The target is a GCN5-related N-acetyltransferase from Methanofollis: MATVIRPYRDDDFETVMAIERGEDGSDYQSAVFVRQAGVLFPQTFFVLEHEGTAAGFTVGGGVQGDGGRAWVLRLKVRADLRGRGFGRLLLSCLLDALHDRGVAEVLLSVSPQNLPAVRLYESSGFGVAVKEEGYFGEGEDRLLMRLPPG

The starting design is a 71-residue minibinder: SKEREELEQQLKSLQSYADYIEGKIKKTESLMAKAGGKKREEYREELEDAKALYARLQESIASIKEELKKV

Computed backbone of the complex, before any changes:
């Protein structure tokens, strides 16, 4: 019943790492990302708890040398809990935190094939800025999406 | 100009993505026509989502084309 968004804590590592990894990810690469994000982005790393357990997380990161710009680095919800609006809640929380820190423009990249995510970002004010063909190899195109200042 | 170049790049990207979504719409319509029951309803929802996204992409494309007339 209770749904809470709060800052990431070190004891969330195993649960958040599992969400980051998903079914297809690398244990090592997922662990590296989550550990580094906890150190680098403690003020813009949030966990959504649902019924006492982590259900999703998000990470934002500022552009060095440009305090007005930041990226959404991760926005993930447990596969079995998708479609309940948790991604929107996490994104809203992250955007508020970034804006409170003086960020005016927010960027992200997303697979063009991930229509639910693209729809979420568009409904939150992001627009498609660039479509990058083959960024990660054949069939691995990316959309660059941008939330403009204010 | 940089402004014109950025708008042209954005337009090209939007058109490419709209073409991709149009392809998904046609494929989903074909699959839905052959489906029944729960599977057909799943395709209907996917189709509705894709059509909504396509319409918004066309609005963005039209807007960029108007901005290019001013540059």
């Amino acid at each position: 019943m209770a749904t809470v968004i709060r800052p990431y804590r070190d004891d969330d590592f195993e649960t958040v790492m599992a969400i980051e990894r998903g079914e297809d990810g690398s244990d090592y690469q997922s662990a590296v990302f989550v550990r580094q994000a906890g150190v680098l982005f403690p003020q813009t790393f949030f966990v959504l708890e649902h019924e006492g357990t982590a259900a999703g997380f998000t990470v934002g990161g500022g552009v060095q040398g440009d305090g007005g710009r930041a990226w959404v680095l991760r926005l993930k919800v447990r596969a079995d809990l998708r479609g309940r609006g948790f991604g929107r809640l996490l994104l809203s929380c992250l955007l508020d935190a970034l804006h409170d820190r003086g960020v005016a423009e927010v960027l992200l990249s997303v697979s063009p094939q991930n229509l639910p995510a693209v729809r979420l970002y568009e409904s939150s004010g992001f627009g498609v800025a660039v479509k990058e063909e083959g960024y990660f190899g054949e069939g691995e195109d990316r959309l660059l999406m941008r939330l403009p200042p204010g | 100009s940089k402004e014109r170049e950025e708008l042209e790049q954005q337009l090209k990207s939007l058109q490419s993505y709209a073409d991709y979504i149009e392809g998904k719409i046609k494929k989903t319509e074909s699959l839905m026509a052959k489906a029944g029951g729960k599977k057909r309803e799943e395709y209907r929802e996917e189709l509705e989502d894709a059509k909504a996204l396509y319409a918004r992409l066309q609005e963005s494309i039209a807007s960029i084309k108007e901005e290019l007339k001013k540059v």

The site spans a target helix (L115 to S123), the preceding loop (P112, Q113) and strand residues V128 to K131 and L143. Binder helix 1 runs across the strand toward the loop and L115, while helix 2 faces target V118, R119 and E122. All structures and binding outcomes here are predicted, not measured.

Round 1 changes S to D at position 13, in helix 1, and predicted binding is far weaker. The serine lies against target V130 and K131 and hydrogen-bonds to the K131 backbone. With aspartate, no reliable complex emerges, perhaps because a carboxylate is poorly tolerated so near the strand.

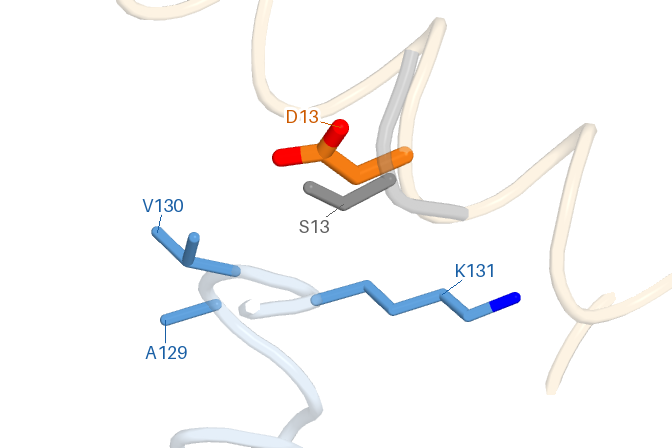
S to D at position 13, with the old side chain gray, the new one orange and target A129, V130 and K131 blue. Here and below, any dashes link polar atoms that lie close in one sampled model; the description keeps to bonds found in a majority of the models.

Round 2, A to F at position 52 in helix 2, is predicted to improve binding greatly. Alanine has no lasting contact, whereas the ring rests on target R119, whose long, cationic side chain suits an aromatic partner. Binder L53 also gains contact with target L115 and E122. This becomes the working design.

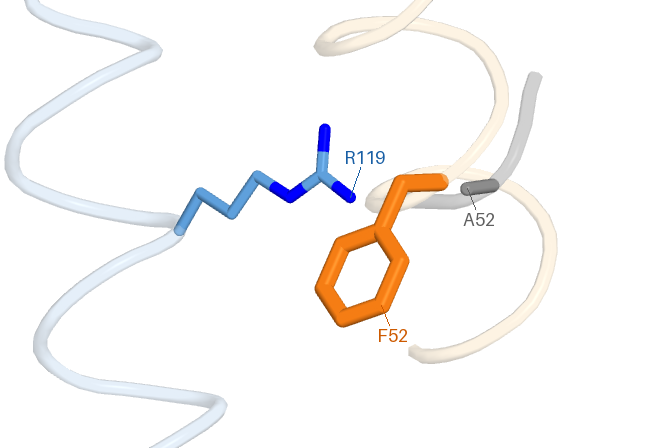
A to F at position 52, with target R119.

Round 3 changes D to Y at position 49, in helix 2, and ranks far worse. Aspartate forms a salt bridge with target R119, which a neutral ring cannot replace. That loss may be why the variant cannot be placed with confidence.

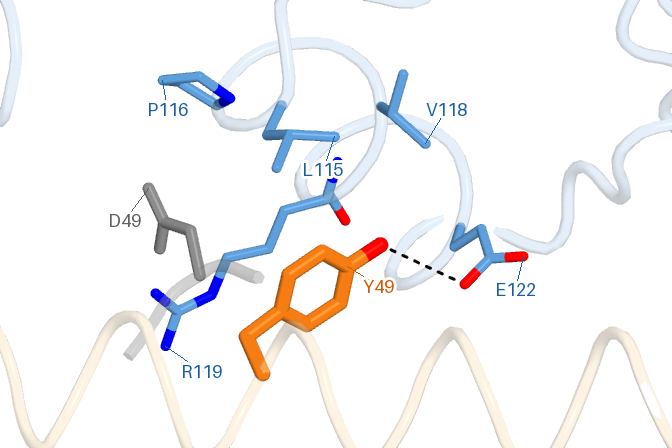
D to Y at position 49, with target L115, V118 and R119.

Round 4, S to V at position 13, is predicted to impair binding severely. Valine keeps target V130 but loses K131, and binder Q10 loses its hold on target V128 and A129. A branched side chain probably crowds the helix against the strand.

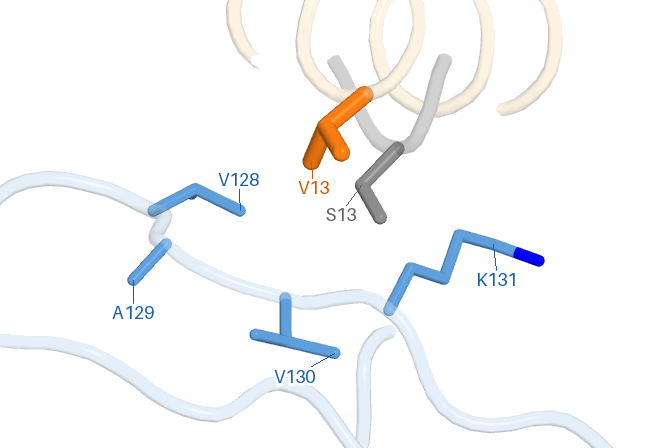
S to V at position 13, with target V128 to K131.

Round 5 changes Y to D at position 17, in helix 1, and the variant is predicted to bind far more weakly. Tyrosine nestles among target P112, V118, K131 and L143 and hydrogen-bonds to the P112 backbone. A short, charged aspartate likely cannot fill this largely nonpolar pocket, and no dependable binding mode remains.

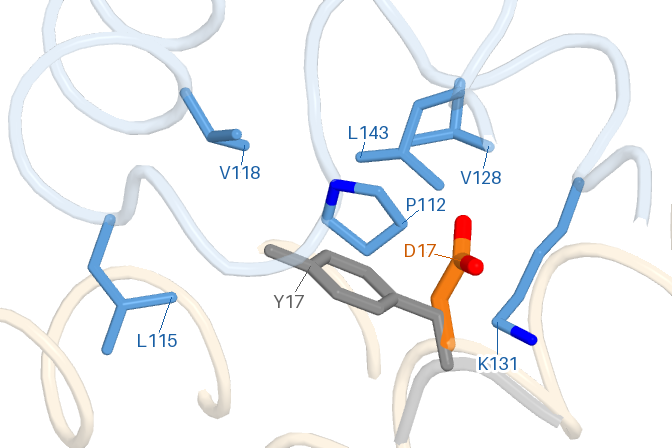
Y to D at position 17, laid onto the earlier design's pose, with target P112, V118, K131 and L143.

Round 6 pairs S to A at position 13 with A to K at position 55, and is predicted to be neutral. A13 retains only target V130, and position 55, in helix 2, stays off the interface. Binder Q10, I21 and R56 lose contacts with target A129, L115 and the E122 backbone, respectively, at no evident net cost. Neither edit is kept.

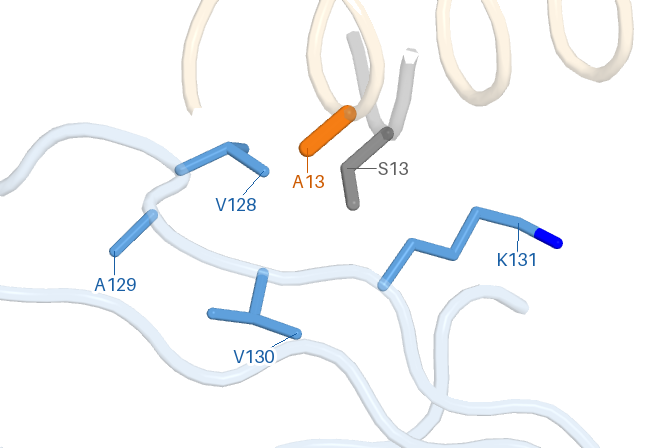
S to A at position 13, with target V128 to K131.

Round 7, S to Y at position 16 in helix 1, is predicted to be deleterious. Serine only grazes target K131. The new ring lies against that lysine while binder Y17 loses it, suggesting that one contact displaces a more useful one.

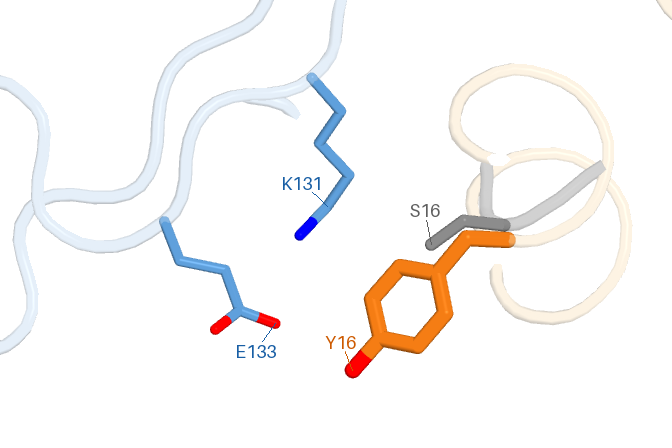
S to Y at position 16, with target K131 and E133.

Round 8 changes Q to F at position 10, in helix 1, and predicted binding is much weaker. Phenylalanine still meets target A129 but cannot make glutamine's hydrogen bond to the V128 backbone, which may need a polar partner. Binder R56 also loses its bond to the target E122 backbone.

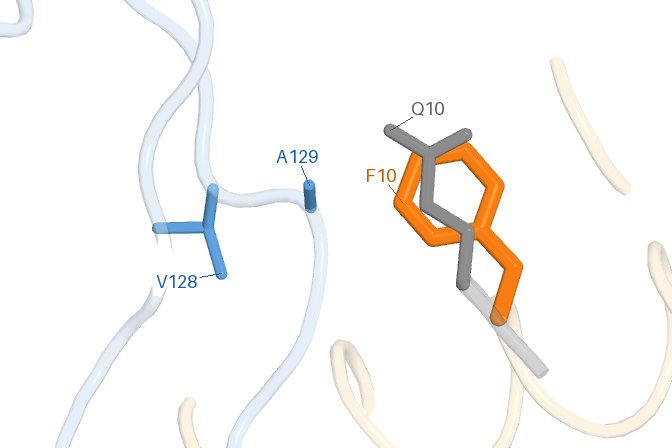
Q to F at position 10, with target V128 and A129.

Round 9, A to E at position 50 in helix 2, ranks far worse. Both residues merely brush target L115, so local contacts do not explain it. Elsewhere, binder Y17 loses target K131 and binder R56 its bond to the target E122 backbone, so the longer, charged side chain may shift the fit.

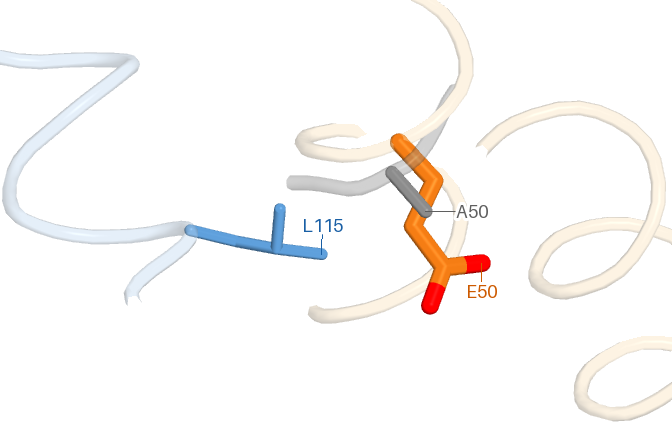
A to E at position 50, with target L115.

Round 10 combines S to D at position 13 with L to V at position 57, and is predicted to impair binding greatly. L57, in helix 2, hardly reaches target V128, while S13 sits directly on the strand. The variant has no trustworthy placement. Aspartate alone has that effect in round 1, so valine's part is unknown.

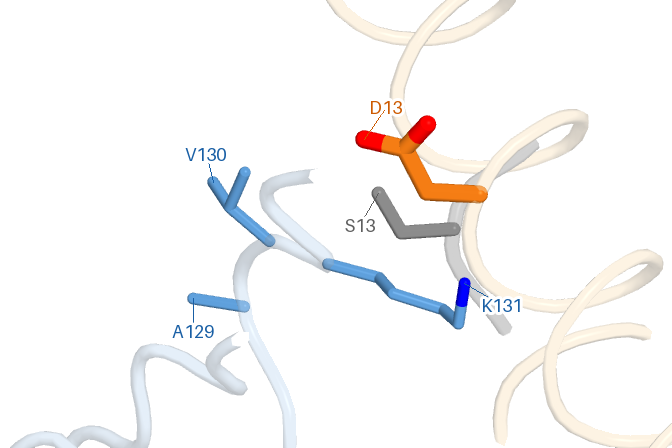
S to D at position 13, with target A129, V130 and K131.

Round 11 changes A to P at position 55, and the variant is predicted to bind more tightly. Neither residue holds a target contact, but binder D49 now reaches target L115. Proline usually disrupts helices and might adjust helix 2 here, though the contacts leave the cause open. The edit joins the working design.

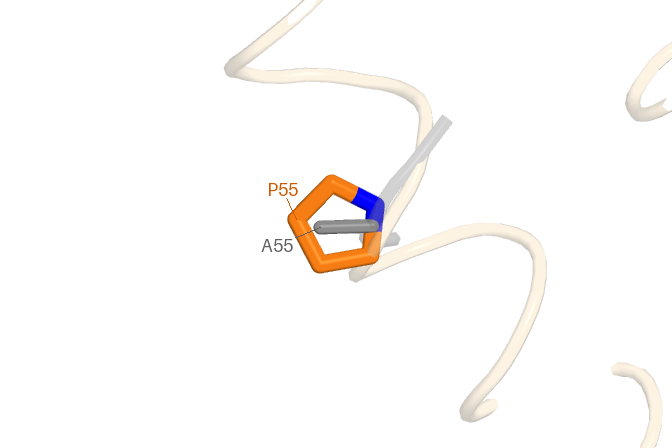
A to P at position 55, with no target residue close enough to draw.

Round 12, A to G at position 50, leaves predicted binding about the same. Glycine skims target L115 just as alanine does, so the methyl group appears to add little. The working design keeps alanine.

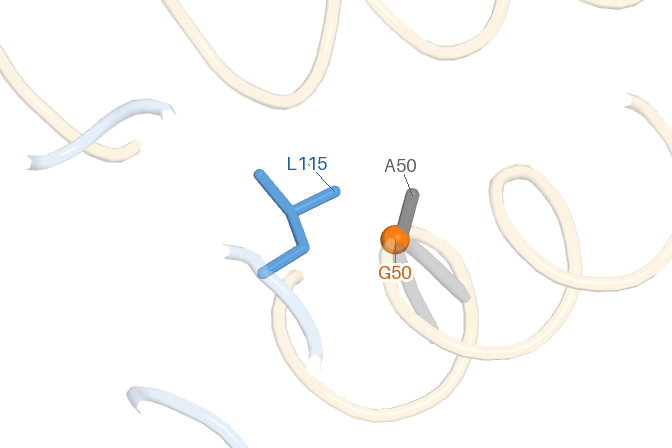
A to G at position 50, with target L115.

Round 13 changes S to A at position 13 alone, and is predicted to be neutral. Alanine keeps target V130 and K131 without the backbone hydrogen bond. Binder R56 gains packing against target E122, while binder Q10 loses target A129. Given the results for valine and aspartate, small size seems more important than the hydroxyl. Serine stays.

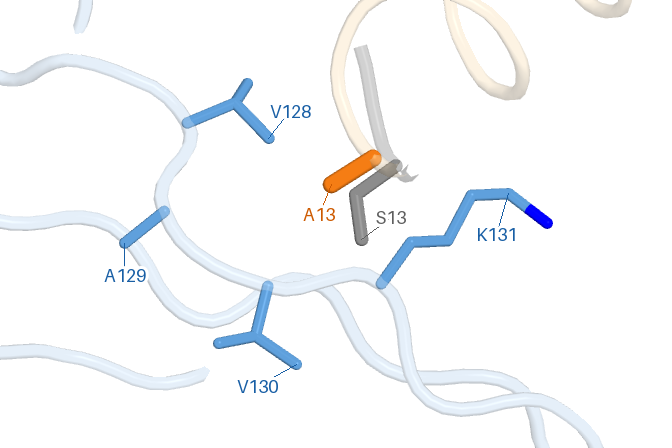
S to A at position 13, with target V128 to K131.

Round 14 changes Q to A at position 10 and L to N at position 14, both in helix 1, and predicted binding is stronger. A10 gives up the hydrogen bond to the target V128 backbone and most contact with A129. N14 replaces leucine's nonpolar contact with V128 by a bond to that backbone. The strand may be better reached from one helical turn along, but neither edit is tested alone. Both are carried forward.

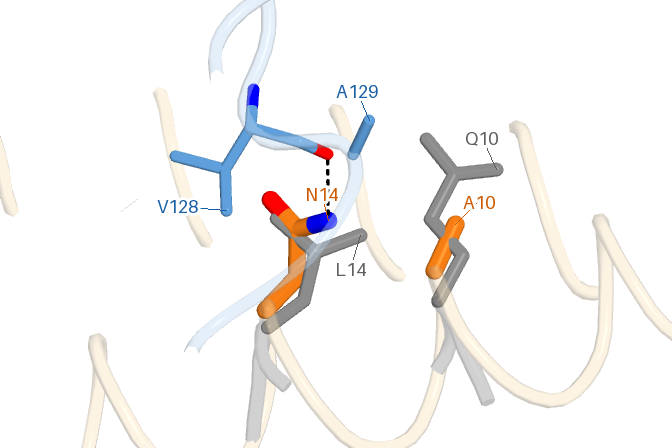
Q to A at position 10 and L to N at position 14, with target V128 and A129.

Round 15, F to Y at position 52, ranks about the same as the working design. Either ring covers target R119, and tyrosine trades contact with S123 for a hydrogen bond to E122. The shared ring is probably what matters, and phenylalanine is retained.

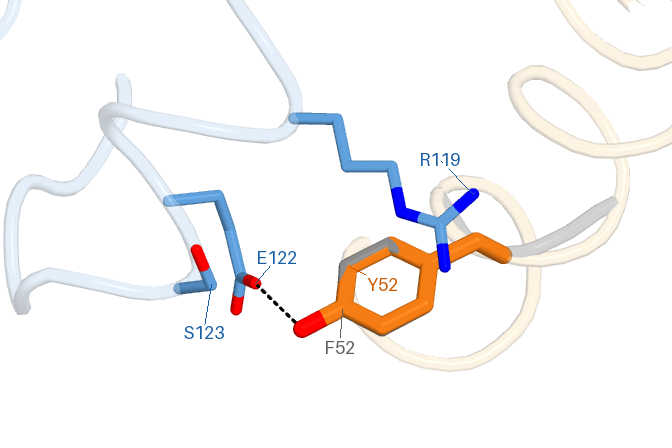
F to Y at position 52, with target R119, E122 and S123.

Round 16 changes L to Y at position 53, in helix 2, and is predicted to be strongly deleterious. Leucine fits among target L115, V118, R119 and E122, whereas tyrosine keeps only V118 and E122. Binder S16 loses a hydrogen bond to target K131 and binder F52 loses target S123, suggesting that the ring is too bulky.

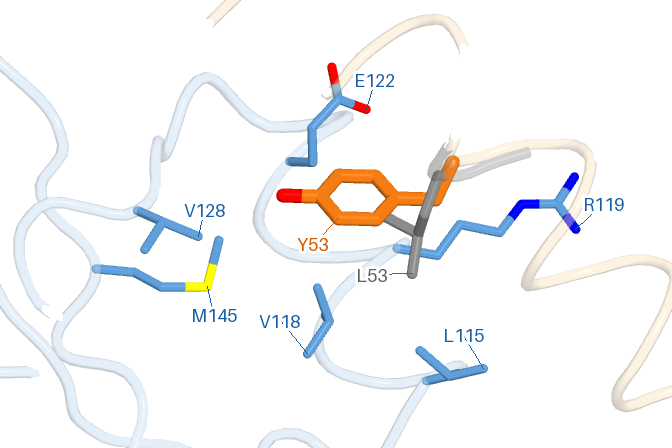
L to Y at position 53, with target L115, V118, R119 and E122.

Round 17 pairs S to A at position 13 with Y to F at position 20, in helix 1, and predicted binding is essentially unchanged. A13 again keeps its packing without the hydrogen bond. Y20 scarcely meets target P112 and Q113, while F20 settles against Q113, to which binder K24 now hydrogen-bonds. Neither edit is adopted.

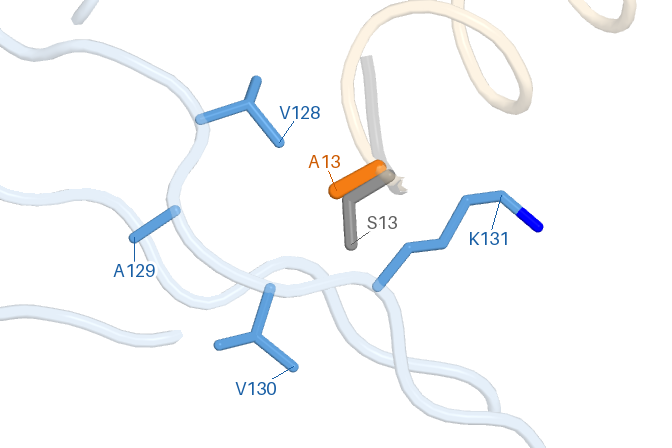
S to A at position 13, with target V128 to K131.

Round 18 changes D to W at position 49, and the variant is predicted to bind much more weakly. Tryptophan spreads over target L115, P116 and R119 but forfeits the salt bridge. Together with tyrosine in round 3, this suggests that aromatic surface cannot substitute for a compact negative charge here.

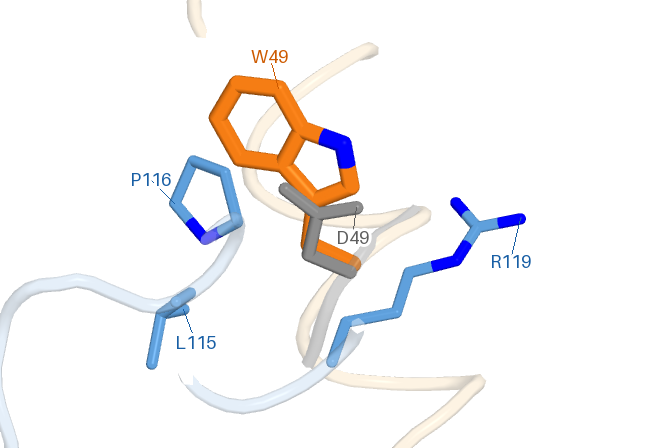
D to W at position 49, with target L115, P116 and R119.

Round 19, N to H at position 14, ranks far worse. Histidine touches target V128 without bonding to its backbone, and a new contact between binder Y20 and target Q113 does not compensate. The ring likely cannot match the geometry of asparagine's amide.

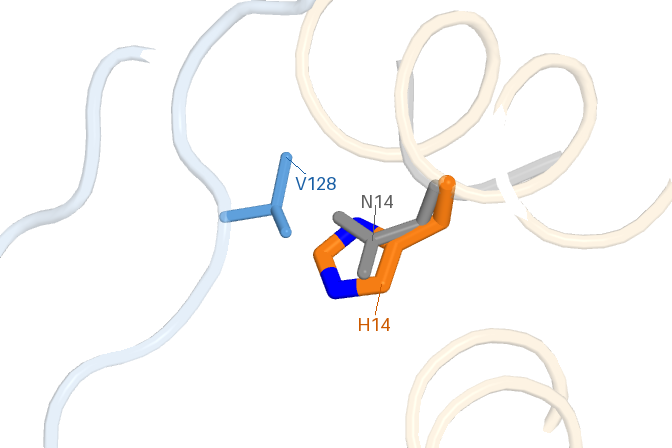
N to H at position 14, with target V128.

The best design overall comes from round 14, carries A10, N14, F52 and P55, and is predicted to bind far more tightly than the start: SKEREELEQALKSNQSYADYIEGKIKKTESLMAKAGGKKREEYREELEDAKFLYPRLQESIASIKEELKKV

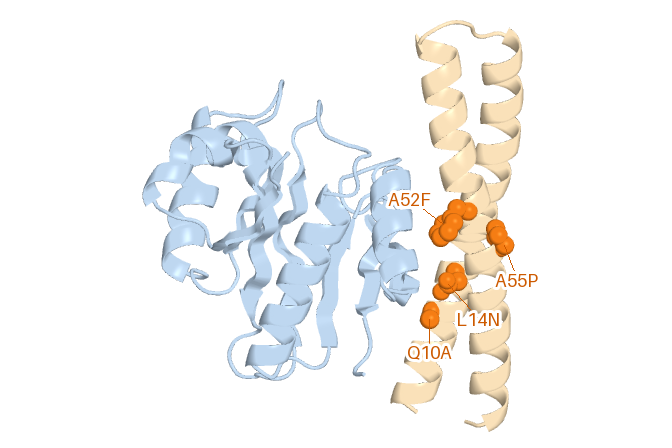
The final complex, with the target pale blue, the binder pale orange and side chains that differ from the start as orange spheres.

On binder helix 1, the predictions favor tyrosine at 17 in the pocket of target P112, V118, K131 and L143, and a small serine or alanine at 13 against V130 and K131. They also favor a hydrogen bond to the target V128 backbone, best supplied here by asparagine at 14 paired with alanine at 10. Binder Q9, S16 and I21 add contacts with target V130, K131 and L115, respectively.

On helix 2, they favor surrounding target R119 with aspartate at 49, an aromatic ring at 52 and leucine at 53, while binder R56 forms a salt bridge with target E122. Position 50 does best as alanine or glycine, and proline at 55 is predicted to help indirectly, which may be particular to this scaffold.

The predictions disfavor aspartate at 13 or 17, valine at 13, glutamate at 50, and the rings tried at 10, 14, 16, 49 and 53, where added bulk displaces an existing contact or polar bond.